# Fitting an antibody to an Aeromonas DUF4376 protein

The surface this antibody covers is part helix and part strand, with a few loop residues alongside. It belongs to a DUF4376 domain-containing protein from Aeromonas, and it mixes charged side chains with nonpolar valine, leucine and alanine.

Target sequence: MSIDWSKMRTPADLATEQAMADYEAWKVERQARVDALVVEVDGMTFDGNEISTRRMADMIAGADDLADTTEWTLADNGVSVVTIRQLKAALRLATEARTAIWNDGRPAKSFQS

Starting antibody Fv: VH: QVQLQESGPGLVKPSETLSLTCTVSGFSLIAHGHHWVRQAPGKGLEWLGVIYGRTDTYYNTPFTSRLTISVDTSKNQFSLKLSSVTAADTAVYYCARPDEKGDMHWGQGTLVTVSS VL: EIVLTQSPDFQSVTPKEKVTITCRASQSVNKNLHWYQQKPDQSPKLLIKKASKLASGIPSRFSGSGSGTDFTLTINSLEAEDAATYYCQQVFGSPNTFGQGTKLEIK

Here is the predicted structure of the unmutated complex.
């Protein structure tokens, strides 16, 4: 069997493929960390995933006062009475933590030349 | 193990700014609120304020015009600045924050004396 | 502002007795109330969180109960090392506030 060099992947081709695979693995791992994100406010642990933070933003936008209250399902699936101030704090913490996750361990895009 | 340590000058002149730093080890500053509390000699505990994230602050009412709490994530530190101090601001100052279970951890405290 | 009033201010107690300390809030804080122990020249130590949950490493002789405006810290079978000042703290309203403290001494 002869080697057909026109079909052989070069060392640069293999490096590009590995960099793409590393980047895709990082994206999957990043999303898993975001999905599992929790934050703590005043002894309560809140889910900080994208769905929960959207619900927090909606509740905050519809409220009249930081002292207003609502029932909220916490990360342990327990229901607690929380204030809009507490939701706003949880939203802030989750937003900043998500940004840190998005920027953490980002591999180089060496396959881009 | 969460460890918190307050640092800063122990003596501050009246009308000047009290400035303290809390160094947090073992935990990231992200995902938790960071608090300052003080205790005047022989008196009870007085909550000063909290910061969530980098900018979301809540201060006790008497301090809203004088108090600034800030965060430096690169040094894993948060800070307190209290302007225009008087002798009434003489106290032990504590930093505190929760761990992952919601259990509050406190620094050992630092005495700040406001005197000429 | 939510005012917390503790009772009693001071109590002299005999070892192995049951001790009860109360905290009353000026308005409901639901279960957002914590209990701290502070010994002379030491930082406060969390005993009870969320009215009734024992903090890590705290002996089971400590317990908390209550919701809304009325809360109780109980020490079953007091030990000599429990001589300290005890504070309740609410974290429901802004600002967060502490009770005035309850000092326990050993007879």

Every structure and outcome here is a computational prediction, and nothing comes from an assay. Residues are numbered sequentially along each chain, not by an antibody convention. Antibody residues are marked heavy or light, and all others belong to the target. Each variant is made from the running best, initially the starting design, and compared with it.

## 1. Heavy Gly33→Tyr + Asp56→Gln + Tyr58→Lys

Q: What happens when heavy Gly33→Tyr + Asp56→Gln + Tyr58→Lys alters CDR-H1 and CDR-H2 together?

A: The combination is predicted to be damaging and is dropped. Originally, heavy Gly33 grazes target Glu40 and Leu93, heavy Asp56 forms a salt bridge with Lys88 and rests against Arg92, and heavy Tyr58 lies against Arg85. The variant cannot be placed reliably on the target, and no single swap can be blamed.

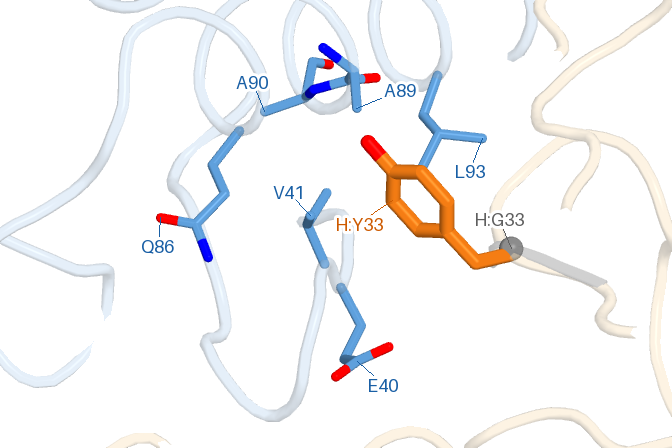
Heavy Gly33→Tyr laid onto the earlier pose, with the old residue gray, the new one orange, and target residues including Glu40, Ala89 and Leu93 blue. Only one of the repeated predictions is pictured each time, with dashes for its possible hydrogen bonds; the text goes by what most predictions agree on, which may be fewer bonds.

## 2. Heavy Tyr52→Glu

Q: How does heavy Tyr52→Glu fare in CDR-H2?

A: It gives a poorer predicted binder. The tyrosine covers target Val41, Ala89 and Leu93 and hydrogen-bonds to Asp42. The new pose is uncertain, but glutamate plausibly suits neither that nonpolar patch nor the neighboring acid.

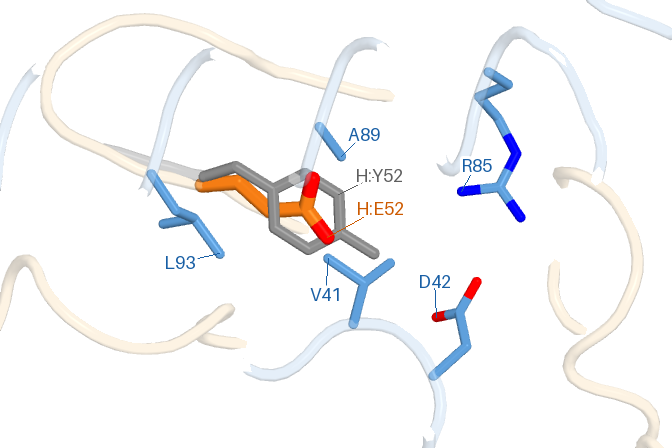
Heavy Tyr52→Glu laid onto the earlier pose, near target Val41, Asp42, Ala89 and Leu93.

## 3. Light Phe92→Ile

Q: Light Phe92→Ile trades a ring for a branched side chain in CDR-L3. What follows?

A: The swap is expected to reduce affinity. Phenylalanine sits against target Val81 and Thr83 while its backbone hydrogen-bonds to Arg85. No dependable pose emerges for isoleucine, though the result suggests that being hydrophobic is not enough here.

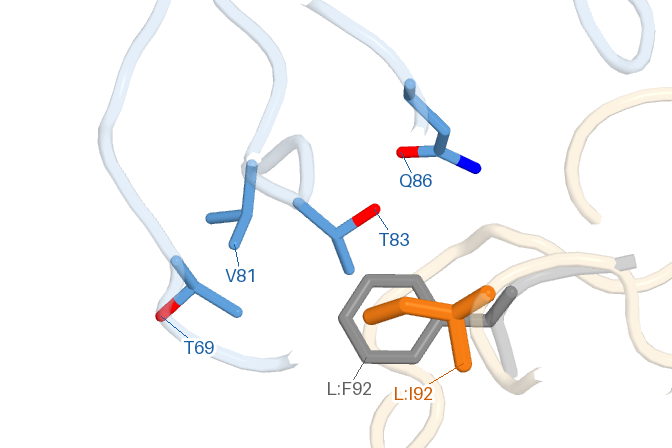
Light Phe92→Ile with target Thr69, Val81, Thr83 and Gln86.

## 4. Heavy Gly53→Asn

Q: What does adding a side chain in CDR-H2, through heavy Gly53→Asn, do?

A: It is computed to be unfavorable, so the starting design stays. Glycine only brushes target Leu93 and Glu96, and asparagine's contacts are unresolved. The loop may need glycine's small size or backbone freedom.

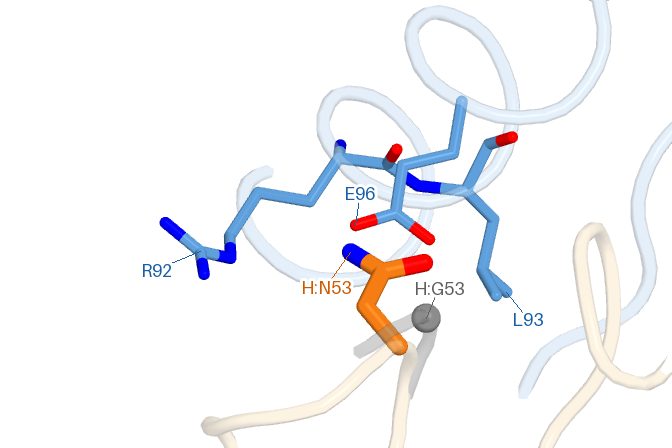
Heavy Gly53→Asn beside target Arg92, Leu93 and Glu96.

## 5. Light Asn32→Gln

Q: Light Asn32→Gln lengthens a CDR-L1 side chain by one carbon. With what effect?

A: The swap is predicted to be advantageous and enters the running best. Asparagine scarcely reaches target Asp42, Met44, Val81 and Gln86. Glutamine packs against Met44 and hydrogen-bonds to Gln86 and the backbone of Val81. The extra length apparently brings the same amide within reach of partners.

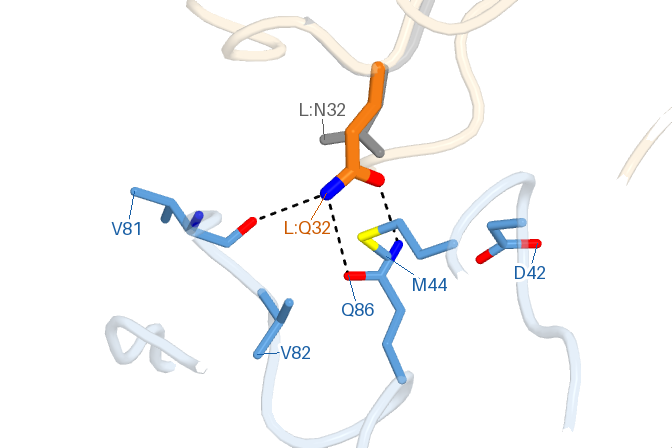
Light Asn32→Gln among target Asp42, Met44, Val81 and Gln86.

## 6. Heavy Ile30→Ala

Q: What comes of trimming a CDR-H1 side chain with heavy Ile30→Ala?

A: It is predicted to be tolerated, with little change, and is not kept. Isoleucine touches target Ala97, whereas alanine has no lasting contact. Meanwhile, heavy Ala31 gains packing against Val39 and light Lys50 a hydrogen bond to the Gly43 backbone, which may offset the loss.

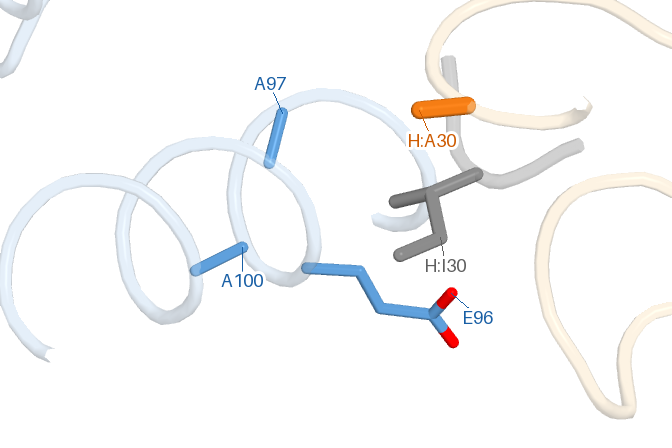
Heavy Ile30→Ala near target Glu96, Ala97 and Ala100.

## 7. Heavy Ala31→Arg

Q: And next door in CDR-H1, what about heavy Ala31→Arg?

A: This variant is a better predicted binder and becomes the running best. Just before the swap, alanine only skims target Val39, Glu40 and Leu93. Arginine stretches out against Leu37 and Ala97. No salt bridge appears, so its reach may matter more than its charge.

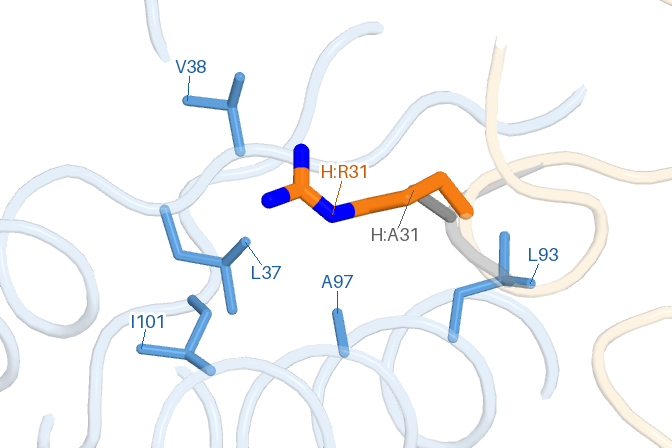
Heavy Ala31→Arg with target Leu37, Val38, Leu93 and Ala97.

## 8. Light Ser94→Trp

Q: How does CDR-L3 take a large ring, as in light Ser94→Trp?

A: The swap is predicted to be harmful. Serine and tryptophan each lie against target Arg85, and light Phe92 even gains contact with Val81. These contacts do not explain the decline.

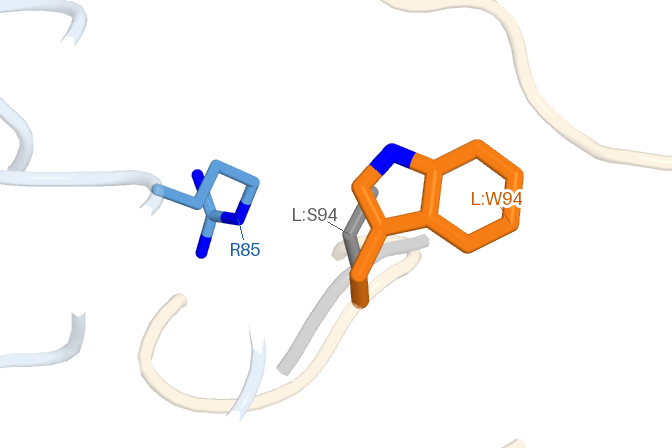
Light Ser94→Trp beside target Arg85.

## 9. Heavy Tyr58→Glu

Q: Heavy Tyr58→Glu puts an acid into CDR-H2. Which way does the prediction move?

A: Affinity is expected to fall. Glutamate keeps the tyrosine's contact with target Arg85 and adds a salt bridge to it. That ion pair may not repay the cost of stripping water from the charges and losing the broad ring.

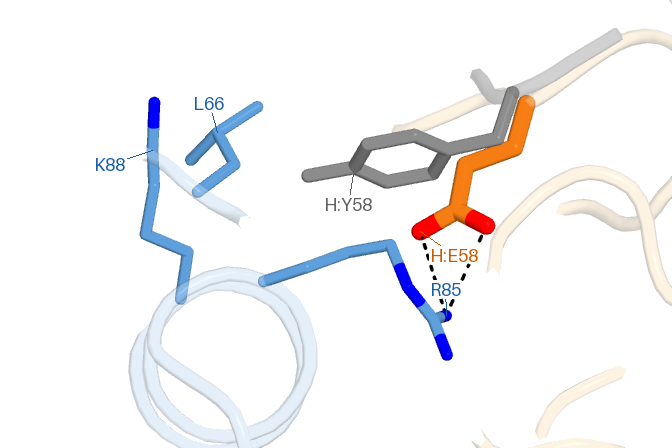
Heavy Tyr58→Glu with target Leu66, Arg85 and Lys88.

## 10. Light Ser94→Glu

Q: What if the acid goes into CDR-L3, as light Ser94→Glu?

A: This is computed to be unfavorable. Like serine, glutamate touches target Arg85, and it adds a salt bridge, but the backbone of light Phe92 loses its hydrogen bond to that arginine. The exchange may be a poor one. Since tryptophan also fares worse, this position seems to prefer a small residue.

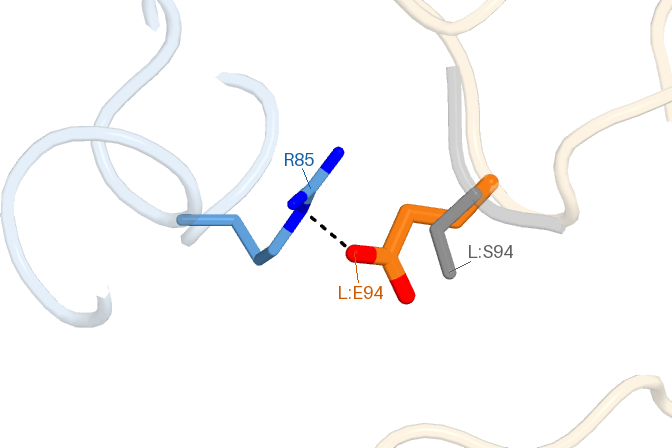
Light Ser94→Glu beside target Arg85.

## 11. Heavy Tyr52→Gln

Q: How does a neutral amide do in CDR-H2, with heavy Tyr52→Gln?

A: It makes a far poorer predicted binder. The ring that covers target Val41, Ala89 and Leu93 is gone, and no trustworthy pose remains. Glutamate and glutamine both do badly, which points to lost aromatic packing more than to charge.

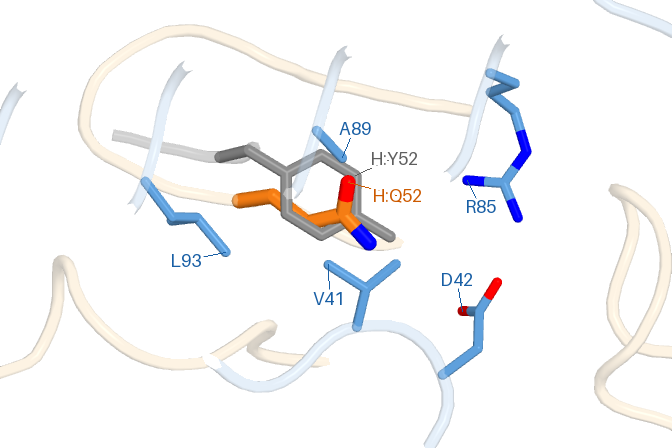
Heavy Tyr52→Gln among target Val41, Asp42, Ala89 and Leu93.

## 12. Heavy Gly102→Tyr

Q: What does heavy Gly102→Tyr do in CDR-H3?

A: It is predicted to be damaging. Glycine makes only glancing contact with target Glu40 and Gly43, while tyrosine settles against Glu40 and Thr45. The added packing leaves the loss unexplained, though the loop may depend on glycine's flexibility.

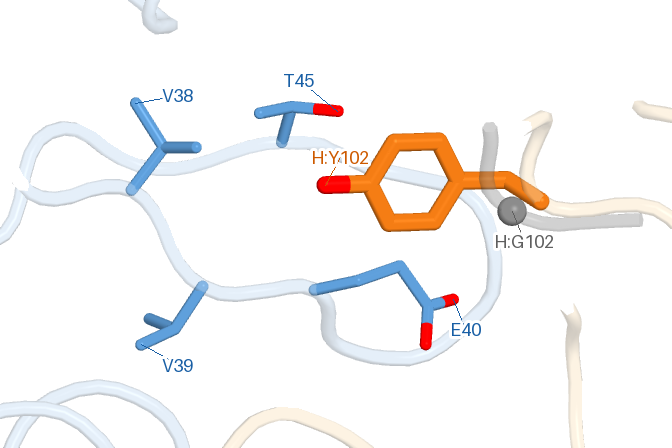
Heavy Gly102→Tyr near target Val38, Val39, Glu40 and Thr45.

## 13. Heavy Gly33→Leu + heavy Tyr58→Trp + light Val91→Lys

Q: What results from heavy Gly33→Leu + heavy Tyr58→Trp + light Val91→Lys, across CDR-H1, CDR-H2 and CDR-L3?

A: The set is computed to be strongly unfavorable and is dropped. Beforehand, heavy Gly33 grazes target Leu93 and heavy Tyr58 meets Arg85. Light Val91 rests on Asp42, its backbone hydrogen-bonding to Arg85 and Gln86. Afterward, the pose is uncertain. Each swap adds bulk, so crowding is plausible, but their effects cannot be separated.

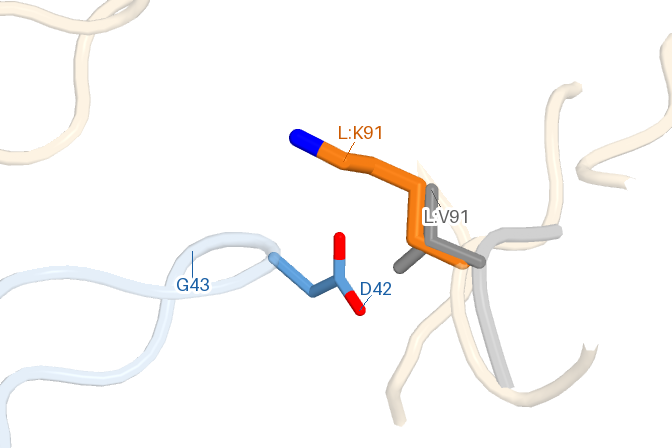
Light Val91→Lys laid onto the earlier pose, beside target Asp42 and Gly43.

## 14. Heavy Ile30→Thr + light Gln32→Asn + light Phe92→Ser

Q: Heavy Ile30→Thr + light Gln32→Asn + light Phe92→Ser shrinks side chains in CDR-H1, CDR-L1 and CDR-L3. How does that compare?

A: The variant is a poorer predicted binder. Heavy Thr30 gives up isoleucine's contact, here with target Glu96, and merely brushes Leu93. Light Asn32 loses the Met44 packing and the hydrogen bonds to Val81 and Gln86. Light Ser92 loses packing against Thr69 and Thr83 and the backbone hydrogen bond to Arg85.

Elsewhere, light Lys50 shifts from Gly43 to Met44, and light Ser94 leaves Arg85. Variant 5 suggests that restoring asparagine contributes to the decline, but each swap's share is unknown.

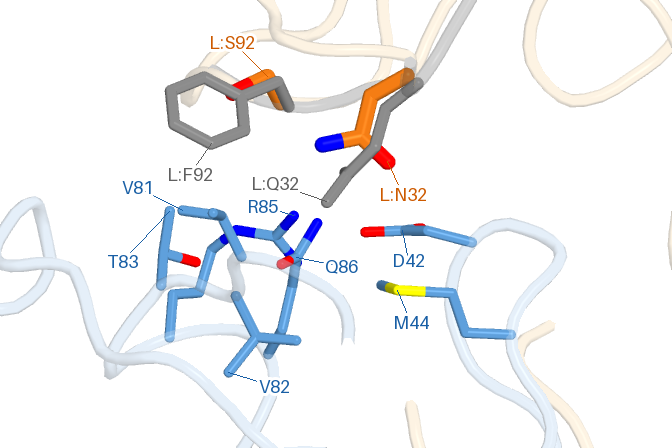
Light Gln32→Asn + Phe92→Ser with target Met44, Val81, Thr83, Arg85 and Gln86.

## 15. Heavy Asp56→Ile

Q: What happens when heavy Asp56→Ile removes a charge from CDR-H2?

A: The swap is predicted to be harmless but brings no clear gain, so aspartate stays. Isoleucine keeps the contact with target Arg92 and forfeits the salt bridge to Lys88, suggesting that this ion pair is dispensable.

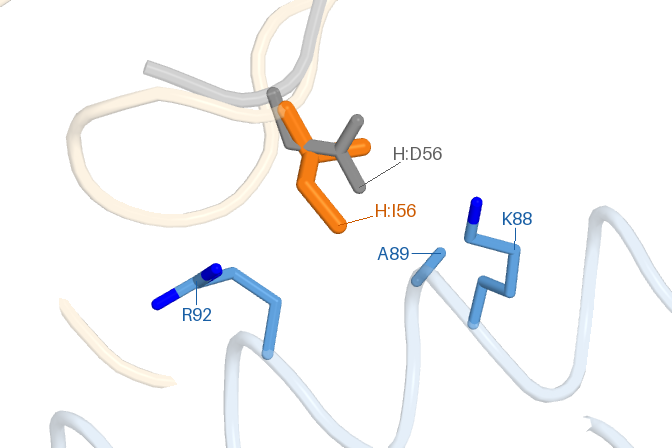
Heavy Asp56→Ile near target Lys88, Ala89 and Arg92.

## 16. Heavy His32→Tyr

Q: Heavy His32→Tyr exchanges one ring for another in CDR-H1. What is the outcome?

A: It is expected to enhance affinity and is carried forward. Histidine hardly meets target Glu40 and Leu93, whereas tyrosine lies against Glu40. The larger ring probably fills space that histidine leaves open.

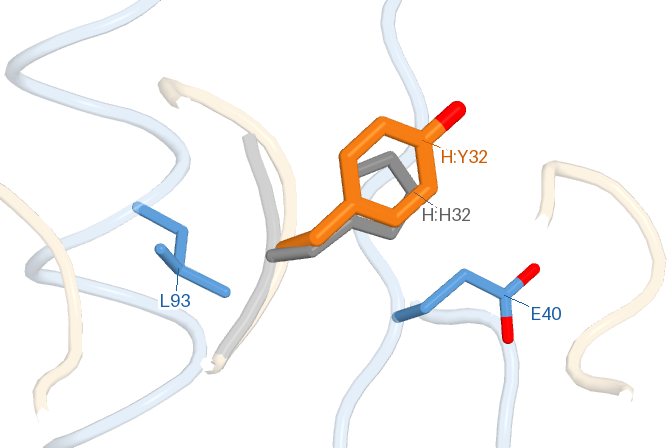
Heavy His32→Tyr with target Glu40 and Leu93.

## 17. Heavy Arg54→Ser + heavy Asp56→Leu + light Asn30→His

Q: How does heavy Arg54→Ser + heavy Asp56→Leu + light Asn30→His fare, in CDR-H2 and CDR-L1?

A: The combination is computed to be favorable and becomes the running best. Heavy Ser54 loses arginine's packing and salt bridge with target Glu96, but keeps the backbone hydrogen bond to it and adds one from its hydroxyl. Heavy Leu56 lies along Lys88 and Arg92, where aspartate by this stage contacts only Arg92. Light His30 touches Val81, as asparagine does, and heavy Thr55 gains a hydrogen bond to Arg92.

CDR-H2 may now fit the helix more closely, with leucine against the carbon stems of the basic residues, but no swap can be credited alone.

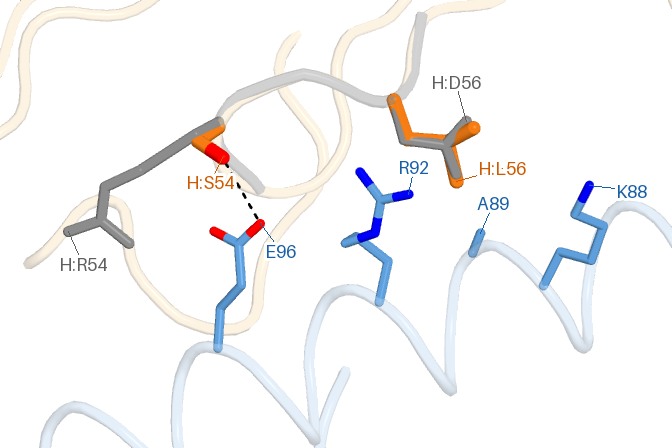
Heavy Arg54→Ser + Asp56→Leu beside target Lys88, Ala89, Arg92 and Glu96.

## 18. Light His30→Val

Q: What does a small nonpolar residue do in CDR-L1, with light His30→Val?

A: It is predicted to be tolerated, performing about the same, and histidine stays. Both residues rest against target Val81, so that contact seems not to require a ring.

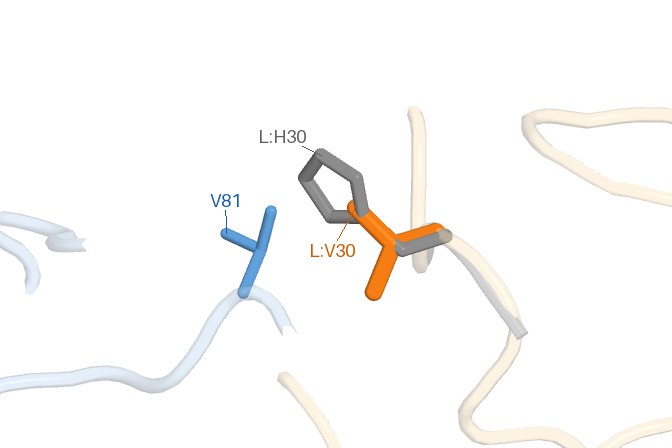
Light His30→Val beside target Val81.

## The resulting design and its interface

Variant 17 is the overall best, a far better predicted binder than the start, with a confidently modelled interface. It carries heavy Ala31→Arg + His32→Tyr + Arg54→Ser + Asp56→Leu and light Asn30→His + Asn32→Gln.

Final sequence: VH: QVQLQESGPGLVKPSETLSLTCTVSGFSLIRYGHHWVRQAPGKGLEWLGVIYGSTLTYYNTPFTSRLTISVDTSKNQFSLKLSSVTAADTAVYYCARPDEKGDMHWGQGTLVTVSS VL: EIVLTQSPDFQSVTPKEKVTITCRASQSVHKQLHWYQQKPDQSPKLLIKKASKLASGIPSRFSGSGSGTDFTLTINSLEAEDAATYYCQQVFGSPNTFGQGTKLEIK

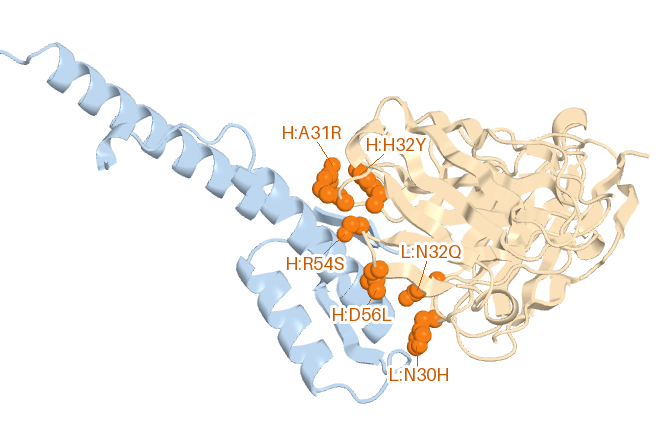
The whole final complex, with the target pale blue, the binder pale orange and the side chains that differ from the start as orange spheres.

The predictions favor an interface built on aromatic rings: heavy Tyr52 over target Val41, Ala89 and Leu93, heavy Tyr58 against Arg85, and light Phe92 against Thr69 and Thr83. The CDR-L3 backbone supports them, hydrogen-bonding from light Val91 and light Phe92 to Arg85, and from light Val91 to Gln86.

They also favor reach at particular sites. Light Gln32 carries an amide to Gln86 and the Val81 backbone, and heavy Tyr32 brings a ring to Glu40. The long heavy Arg31 lies across Leu37, Val39 and Ala97 and hydrogen-bonds to the backbones of Val38 and Glu40. A small hydroxyl at heavy 54 and a nonpolar side chain at heavy 56 are favored as part of a group, while heavy 30 and light 30 allow some variation.

The predictions argue against polar replacements for heavy Tyr52, against enlarging heavy Gly53, heavy Gly102 or light Ser94, and against placing glutamate at heavy 58 or light 94 to pair with Arg85. For all the charges on this surface, they favor close packing and well-placed hydrogen bonds over added salt bridges.